Mutating an antibody Fv against an HTH arsR-type domain-containing protein

The target is an HTH arsR-type domain-containing protein from Micrococcales.

Target sequence, whose residues take no prefix: MVFGANPLRGAIIRLLALNPEGMTSGAIQRELNTTYQTVFRHLQEMESTGIVTSDAGEKRQGQRVIYVLDSSALRAALHGYEAYLLGG

Starting Fv, with heavy (H:) and light (L:) chains each numbered sequentially: VH: QVQLTESGPGLVAPSQSLSITCTVSGFSLSNYAVHWVRQPPGKGLEWLVVIYLQDNAYYNSALKSRLSISKDNSKSQVFLKMNSLQTDDTAMYYCARSGPRAYWGQGTTLTVSS VL: DIELTQSPATLSVTPGDSVSLSCRASQSIDNNLHWYQQKSHESPRLLIKYANILESGIPSRFSGSGSGTDFTLSINSVETEDFGMYFCQQKYQFPLTFGGGTKLEIK

Structure prediction before any mutation:
Amino acid sequence: MVFGANPLRGAIIRLLALNPEGMTSGAIQRELNTTYQTVFRHLQEMESTGIVTSDAGEKRQGQRVIYVLDSSALRAALHGYEAYLLGG
Amino acid sequence: QVQLTESGPGLVAPSQSLSITCTVSGFSLSNYAVHWVRQPPGKGLEWLVVIYLQDNAYYNSALKSRLSISKDNSKSQVFLKMNSLQTDDTAMYYCARSGPRAYWGQGTTLTVSS
Amino acid sequence: DIELTQSPATLSVTPGDSVSLSCRASQSIDNNLHWYQQKSHESPRLLIKYANILESGIPSRFSGSGSGTDFTLSINSVETEDFGMYFCQQKYQFPLTFGGGTKLEIK
Repeated sequence: MVFGANPLRGAIIRLLALNPEGMTSGAIQRELNTTYQTVFRHLQEMESTGIVTSDAGEKRQGQRVIYVLDSSALRAALHGYEAYLLGG
Repeated sequence: QVQLTESGPGLVAPSQSLSITCTVSGFSLSNYAVHWVRQPPGKGLEWLVVIYLQDNAYYNSALKSRLSISKDNSKSQVFLKMNSLQTDDTAMYYCARSGPRAYWGQGTTLTVSS
Repeated sequence: DIELTQSPATLSVTPGDSVSLSCRASQSIDNNLHWYQQKSHESPRLLIKYANILESGIPSRFSGSGSGTDFTLSINSVETEDFGMYFCQQKYQFPLTFGGGTKLEIK
């Protein structure tokens, strides 16, 4: 990765962008052929900053959580990172 | 089950400040972002601001110098403050929850009148 | 800022007619276009998300299409409860913006 960016996090973001209805963490795990714990950690971190949202607060025990991308939050974060890299 | 309820002063004189509260139930502010949107009478919708889970917020740049947003997760409340009110700030003010499903409050009317 | 232009401003129709409402963005917003309905004295209600995904609980006579800059909301066989205002919104980038609205009214 050119900027030291985490390639798995980028792949998760890309998958969510291509699936605007959202995906479960299990579906993401299968598509990326990686571990559940790793996918879940990235999703939690992105959810805390607003880049990803979910319906976890609406689900009963045992129901699958759907994660969706927040495109405007993602773009704001990317613009902020670009500004930081360029001395801003 | 999910509910958002706006409350505010109703009537305010020009040049004064506004404080509106969005009280939420059926979900936690630690899990969902909240937006403020206003609608002048008979007109369209104008997005004002969003606050995310860790209090990071993004403002409509046209209004940013006059707006601030904060929240208290333990009280399930989001607070919108707007300074230097003018008559064209008269509108219905809504809070709305983002996420896979959208929910809006019923709104509260602000009238700015001399 | 991304400007959304809705047309027509008003549609007068009879229940049972099928209609299309247009929303055009001033730049590409990919599929980040969302449609709301607002009836008189009510809050906006999300109908369509991401251009073509029907929100849960919304009747199947509503559908959305388009990508990039040109978007359409279609209502197949308008019912009496469908009259009101329709707004498009982009969530591509901040500031989030709405179109000026299309009023759907009874002929």

Every structure and every effect on binding here is a computer prediction, not a measurement.

Design 1. We begin with H:P100Q/L:N31D, and the predicted effect is strongly unfavorable for binding. In the starting design, H:P100 in CDR-H3 nestles against the target's S54, D55 and V68, while L:N31 in CDR-L1 only grazes P20. The mutant cannot be placed reliably on the target. Perhaps a long, polar glutamine fits badly where a compact ring sits, but we cannot separate the two mutations. The start remains the running best.

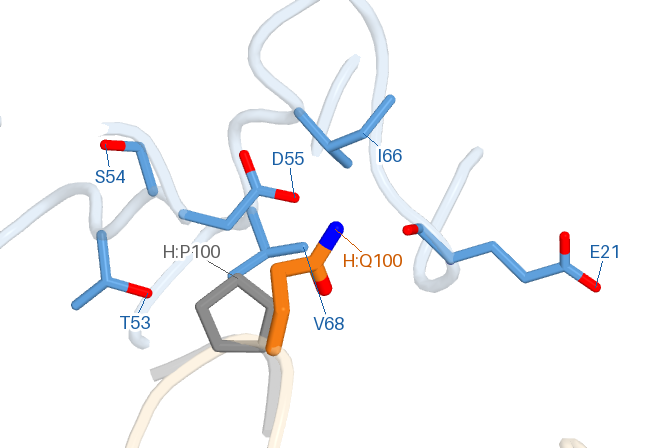
H:P100Q, laid onto the earlier design's pose near S54, D55 and V68, with the old side chain gray, the new one orange and target residues blue. Only one of the repeated predictions is pictured each time, with dashes for its possible hydrogen bonds; some don't hold up in repeat predictions, and the text doesn't count them.

Design 2. Carrying H:Y58G, the binder is expected to attach far less firmly. This CDR-H2 tyrosine rests on A76, in a target helix, and with glycine no dependable bound structure emerges. Glycine removes the side chain and frees the backbone, so lost packing and a floppier loop are both plausible causes.

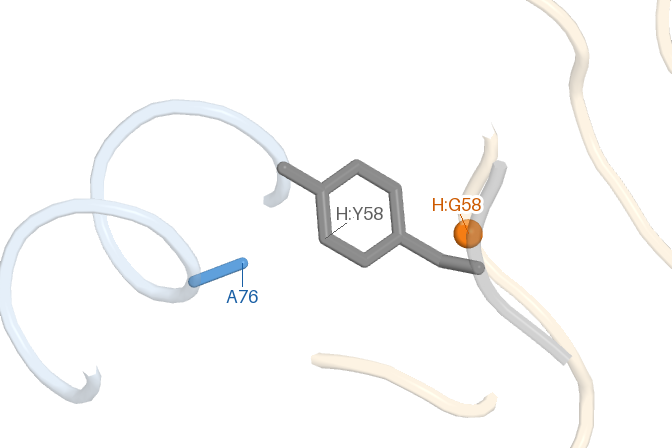
H:Y58G beside the target's A76.

Design 3. Predicted binding after H:Y58L is much weaker. Again we have no trustworthy complex to inspect. Leucine is hydrophobic, but shorter than tyrosine and branched. Taken with the glycine result, this suggests that the position needs the reach or flat face of the ring to cover A76.

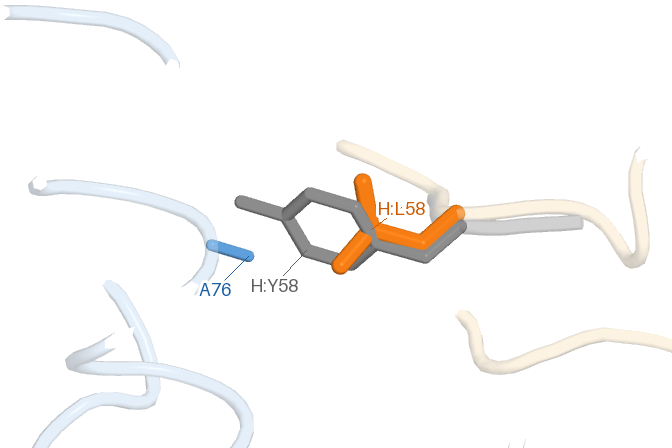
H:Y58L beside the target's A76.

Design 4. After H:Y32H/L:F94I, the binder is predicted to bind more loosely. H:Y32 in CDR-H1 hydrogen-bonds to E58 and to the backbone of S54 and G57; histidine keeps only the S54 bond. In CDR-L3, L:F94 lies across S72, A73 and A76, whereas isoleucine merely brushes S72 and A76. Elsewhere, H:V2 and H:Y103 pick up E58, but H:Y52 stops packing against D70 and H:N56 loses its bond to the T49 backbone. Either smaller side chain could be responsible.

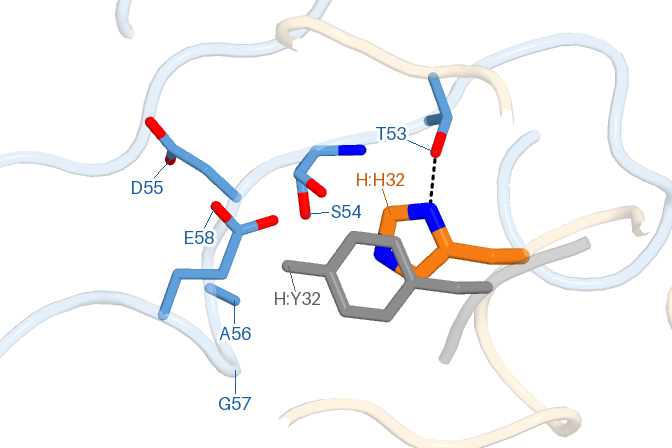
H:Y32H with the target stretch from T53 to E58.

Design 5. The L:N32Y/L:F94Y form grips the target less tightly in the prediction. L:N32 in CDR-L1 hydrogen-bonds to S71, and tyrosine trades that bond for packing. L:Y94 covers the same residues as the phenylalanine. Nearby, the L:K91 backbone gains a bond to S72, while the L:Y92 backbone loses its bond to R75. The cost may lie in these rearranged bonds or in accommodating an extra hydroxyl against the helix.

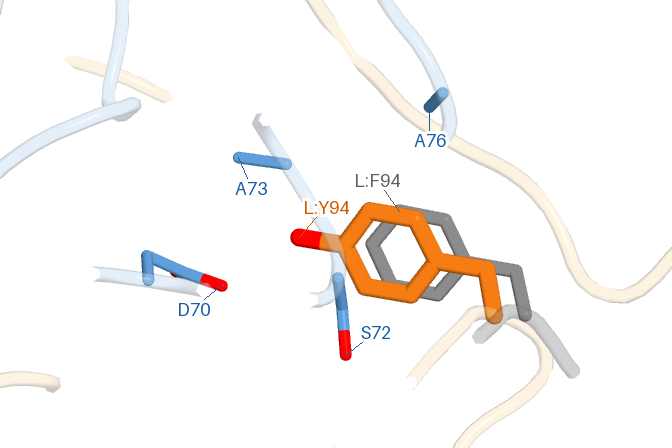
L:F94Y with the target's S72, A73 and A76.

Design 6. For L:K91A/L:Q93E, the computed effect is about neutral for binding. Both CDR-L3 residues start with only glancing contacts, L:K91 with S71 and S72, and L:Q93 with S72 and R75. The alanine bonds to S72 through its backbone, while the glutamate stays peripheral and forms no salt bridge with R75. Putting opposite charges near each other does not ensure that they pair. We keep neither mutation.

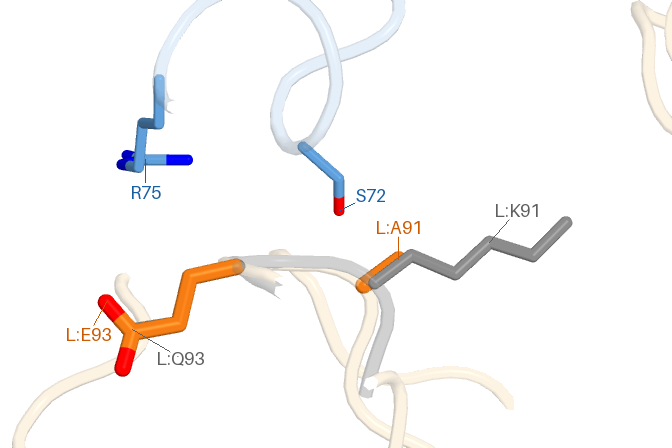
L:K91A/L:Q93E near the target's S72 and R75.

Design 7. Carrying L:I53R, the binder is predicted to attach less firmly. L:I53 in CDR-L2 leans on P20 and E21 in a target loop. Arginine still touches E21, without a salt bridge, and lets go of P20. The likely cost is giving up nonpolar contact with the proline ring for nothing in return.

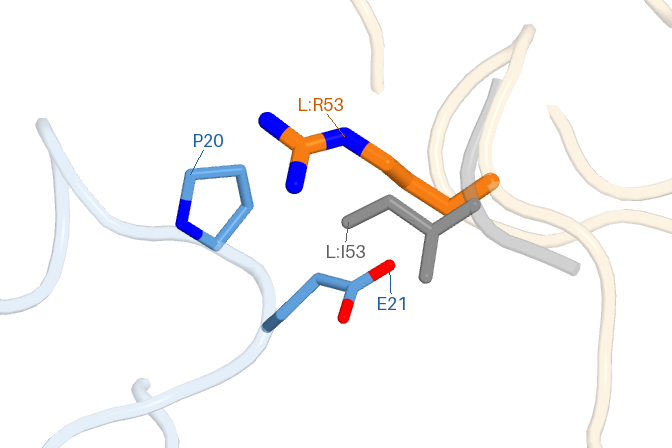
L:I53R with the target's P20 and E21.

Design 8. Modelled binding after H:N56G/L:Q93L is far weaker. H:N56 in CDR-H2 hydrogen-bonds to the T49 backbone, while glycine makes no lasting contact. L:L93 now packs against R75, but its neighbor L:Y92 loses a hydrogen bond to that same arginine. Lost polar contacts or a more flexible CDR-H2 could contribute, and this pair does not tell us which matters.

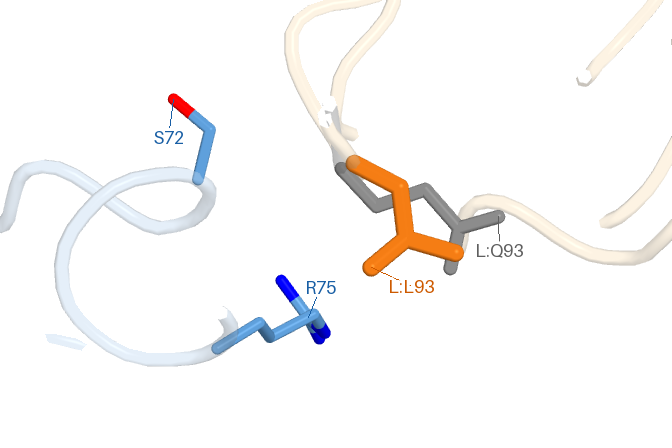
L:Q93L near the target's S72 and R75.

Design 9. After L:I53Q/L:K91R, the binder is expected to bind more loosely. Glutamine keeps E21 and loses P20, just as arginine does at that position. L:R91, like the lysine, only skims S71 and S72. The recurring loss of P20 is suggestive, although the second mutation may play a part. The running best is still the starting design.

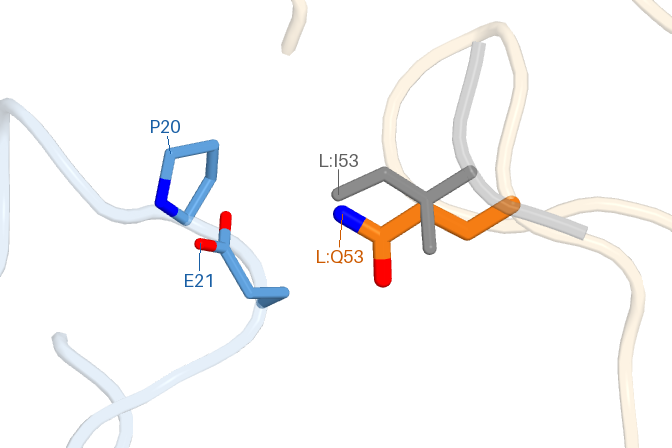
L:I53Q with the target's P20 and E21.

Design 10. The H:L53Q form is predicted to grip the target more tightly. This CDR-H2 leucine sits against E47 and S48, a polar patch of helix, and glutamine makes a hydrogen bond to the E47 backbone. An amide plausibly suits that surface better than a hydrocarbon does. Elsewhere, H:Q54 settles against T49 and H:Y103 bonds to E58. H:N56 loses its bond to T49, so that bond appears dispensable here. This design becomes the running best.

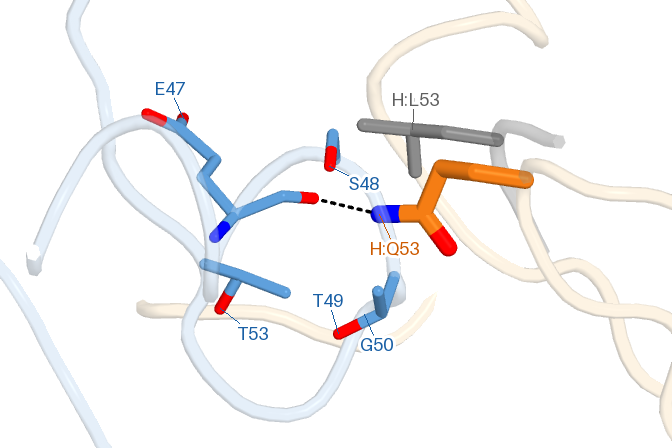
H:L53Q with the target's E47, S48 and T49.

Design 11. For H:Y103H/L:N32W, the computed effect is favorable for binding. In CDR-H3, histidine preserves the tyrosine's hydrogen bond to E58 and also packs against it. In CDR-L1, tryptophan gives up the asparagine's bond to S71 and spreads its broad ring over P20, L69 and S71. Around them, H:R101 meets E58, L:Y50 meets E21 and the L:Y92 backbone bonds to S71, although the salt bridge from L:D30 to R75 goes. The added packing seems to outweigh the losses, and both mutations join H:L53Q in the running best.

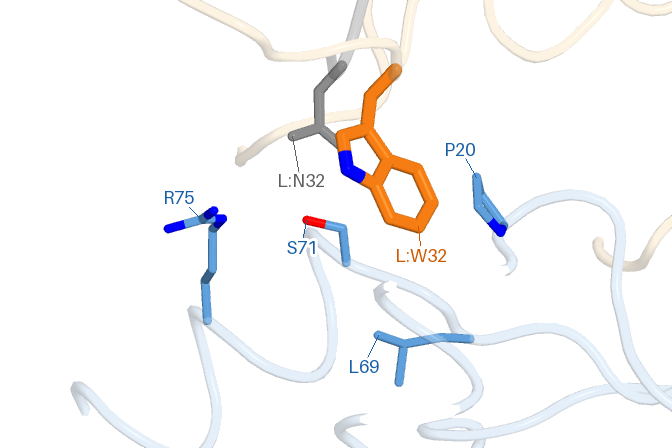
L:N32W with the target's P20, L69, S71 and R75.

Design 12. Carrying L:Q93P/L:F94L, the binder is expected to attach far less firmly. In the running best, L:Q93 hardly reaches S72 and R75, while L:F94 covers S72 and A76. The mutant has no reliable placement. Proline restricts the backbone and may distort CDR-L3, and leucine removes an aromatic face; either could be the trouble.

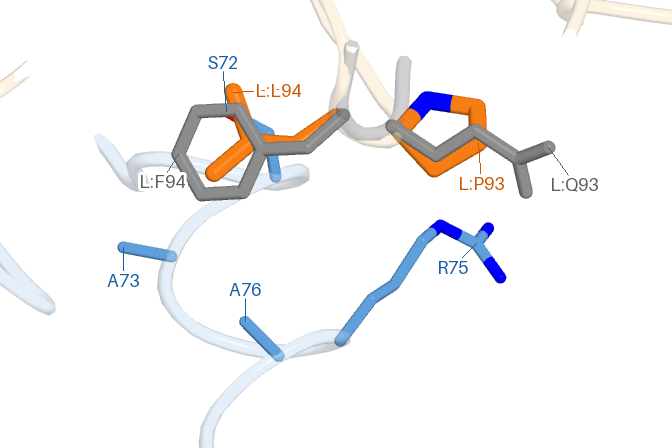
L:Q93P/L:F94L, laid onto the earlier design's pose near the target's S72, A73, R75 and A76.

Design 13. Predicted binding after H:H103Y/L:Q93P is much weaker. The first mutation restores the original tyrosine in place of the histidine that holds E58, and the second puts proline at the fringe of the interface. With no credible complex, we cannot read the new contacts, but the proline shared with design 12 draws suspicion.

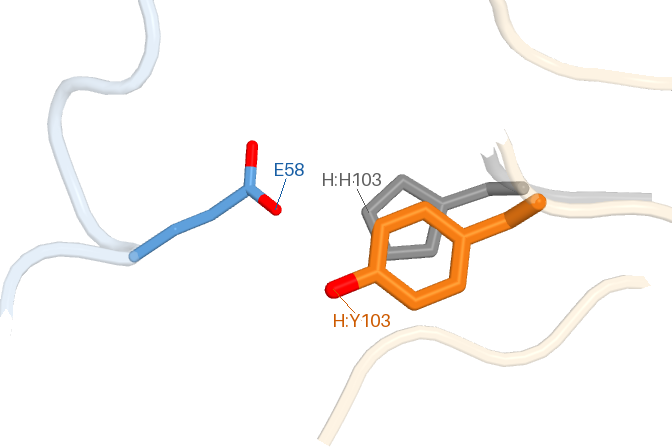
H:H103Y, laid onto the earlier design's pose beside the target's E58.

Design 14. After H:Q54N/L:Q93P, the binder is predicted to bind far more loosely. H:Q54 in CDR-H2 rests against T49, and the shorter asparagine might fall short, but the bound arrangement is again too uncertain to say. L:Q93P now accompanies a large drop with three different partners. It is not tested alone, yet a CDR-L3 backbone that cannot accept proline there is the simplest reading.

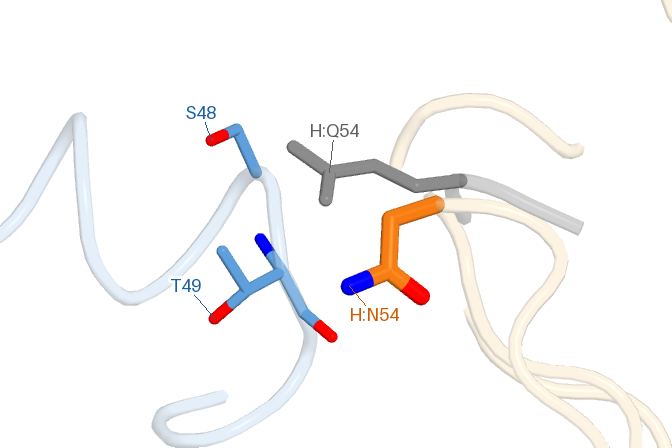
H:Q54N, laid onto the earlier design's pose near the target's S48 and T49.

Design 15. The L:I53K form grips the target about as tightly in the prediction. In this running best, L:I53 packs only against E21, and lysine does the same, with no salt bridge. Compare designs 7 and 9: the isoleucine now has no P20 contact to lose, and L:W32 helps cover that proline, which may explain the tolerance. The running best keeps its isoleucine.

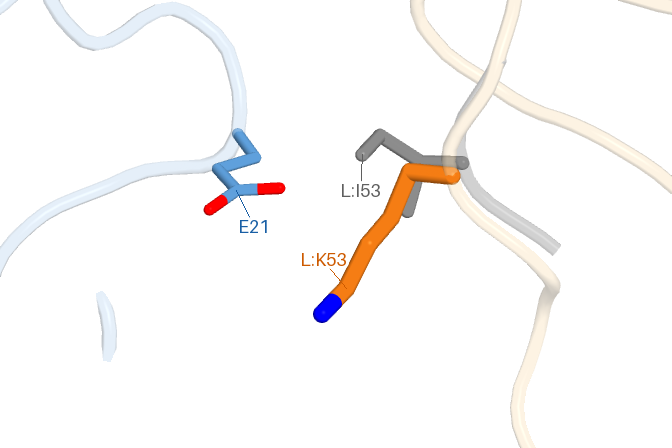
L:I53K beside the target's E21.

Design 16. For L:Y92L/L:F94Y, the predicted effect is unfavorable for binding. L:Y92 in CDR-L3 lies against R75 and hydrogen-bonds to it through both side chain and backbone. Leucine retains the packing and the backbone bond to S71, and adds a bond between its backbone and that of S72, but loses the bonds to R75. L:Q93 now bonds to R75, apparently without making up the difference. L:Y94 keeps the phenylalanine's contacts, but it also features in design 5, so we cannot clear it.

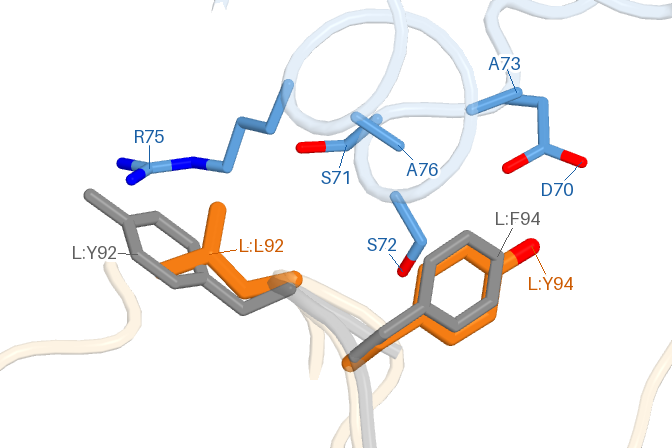
L:Y92L/L:F94Y with the target's S71, S72, R75 and A76.

Design 17. Carrying H:H103Y/L:I53K, the binder is expected to attach less firmly. Tyrosine bonds to and packs against E58 as histidine does, and lysine touches E21 as isoleucine does, so the contacts do not explain the result. Since L:I53K alone is about neutral, the comparison points to histidine as the preferred residue at H:103 in this setting.

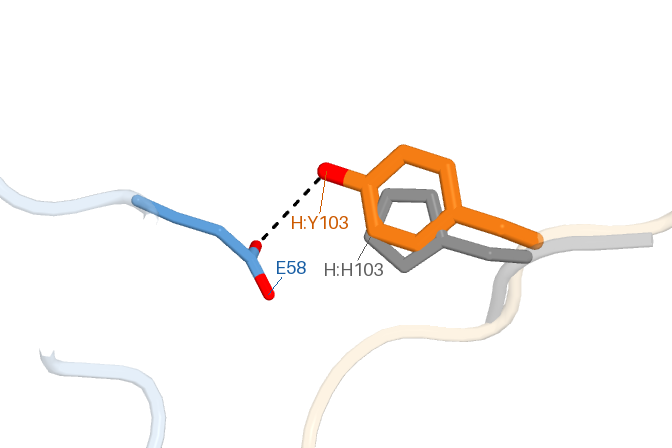
H:H103Y beside the target's E58.

The best overall is design 11, which carries H:L53Q/H:Y103H/L:N32W. It is predicted to bind far better than the start, with moderate confidence in the modelled interface.

Final sequence: VH: QVQLTESGPGLVAPSQSLSITCTVSGFSLSNYAVHWVRQPPGKGLEWLVVIYQQDNAYYNSALKSRLSISKDNSKSQVFLKMNSLQTDDTAMYYCARSGPRAHWGQGTTLTVSS VL: DIELTQSPATLSVTPGDSVSLSCRASQSIDNWLHWYQQKSHESPRLLIKYANILESGIPSRFSGSGSGTDFTLSINSVETEDFGMYFCQQKYQFPLTFGGGTKLEIK

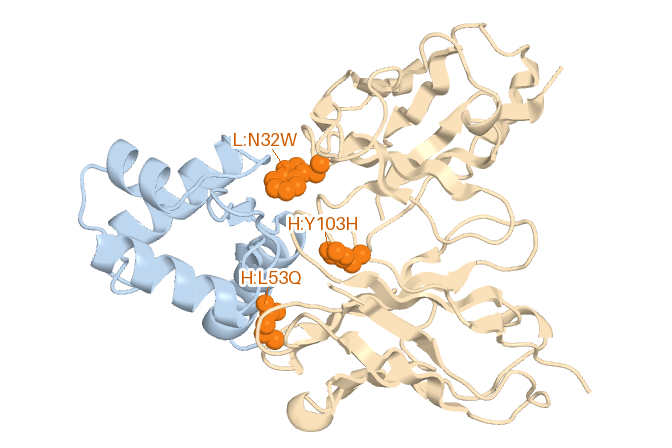
The whole final complex, with the target pale blue, the binder pale orange and the side chains that differ from the start as orange spheres.

So what does this target want from a binder? Along its helix from S71 to A76, the predictions favor aromatic side chains: H:Y58 on A76, L:F94 on S72 and A76, and L:Y92 holding R75. H:Y52, never varied, joins them at D70 and A73. Around P20 they favor broad packing, supplied by L:Y50 and L:W32, though the tryptophan's contribution is never isolated.

On the polar surfaces, they favor hydrogen-bonding side chains: glutamine at H:53 for the E47 backbone, tyrosine at H:32 for the backbone around S54, and histidine at H:103 for E58. In the final model, H:R97 and H:R101 form salt bridges with E58 and D55 respectively, while the compact H:P100 fits against S54, D55 and V68.

The predictions argue against shrinking H:Y58 and, on the evidence of paired mutations, against proline at L:93, glycine at H:56, and the replacements tried at H:32, H:100, L:92 and L:94. Adding a complementary charge near E21 or R75 brings no predicted gain. They favor keeping the rings on the helix and the loop backbones intact, and meeting exposed polar groups with side chains that can bond to them.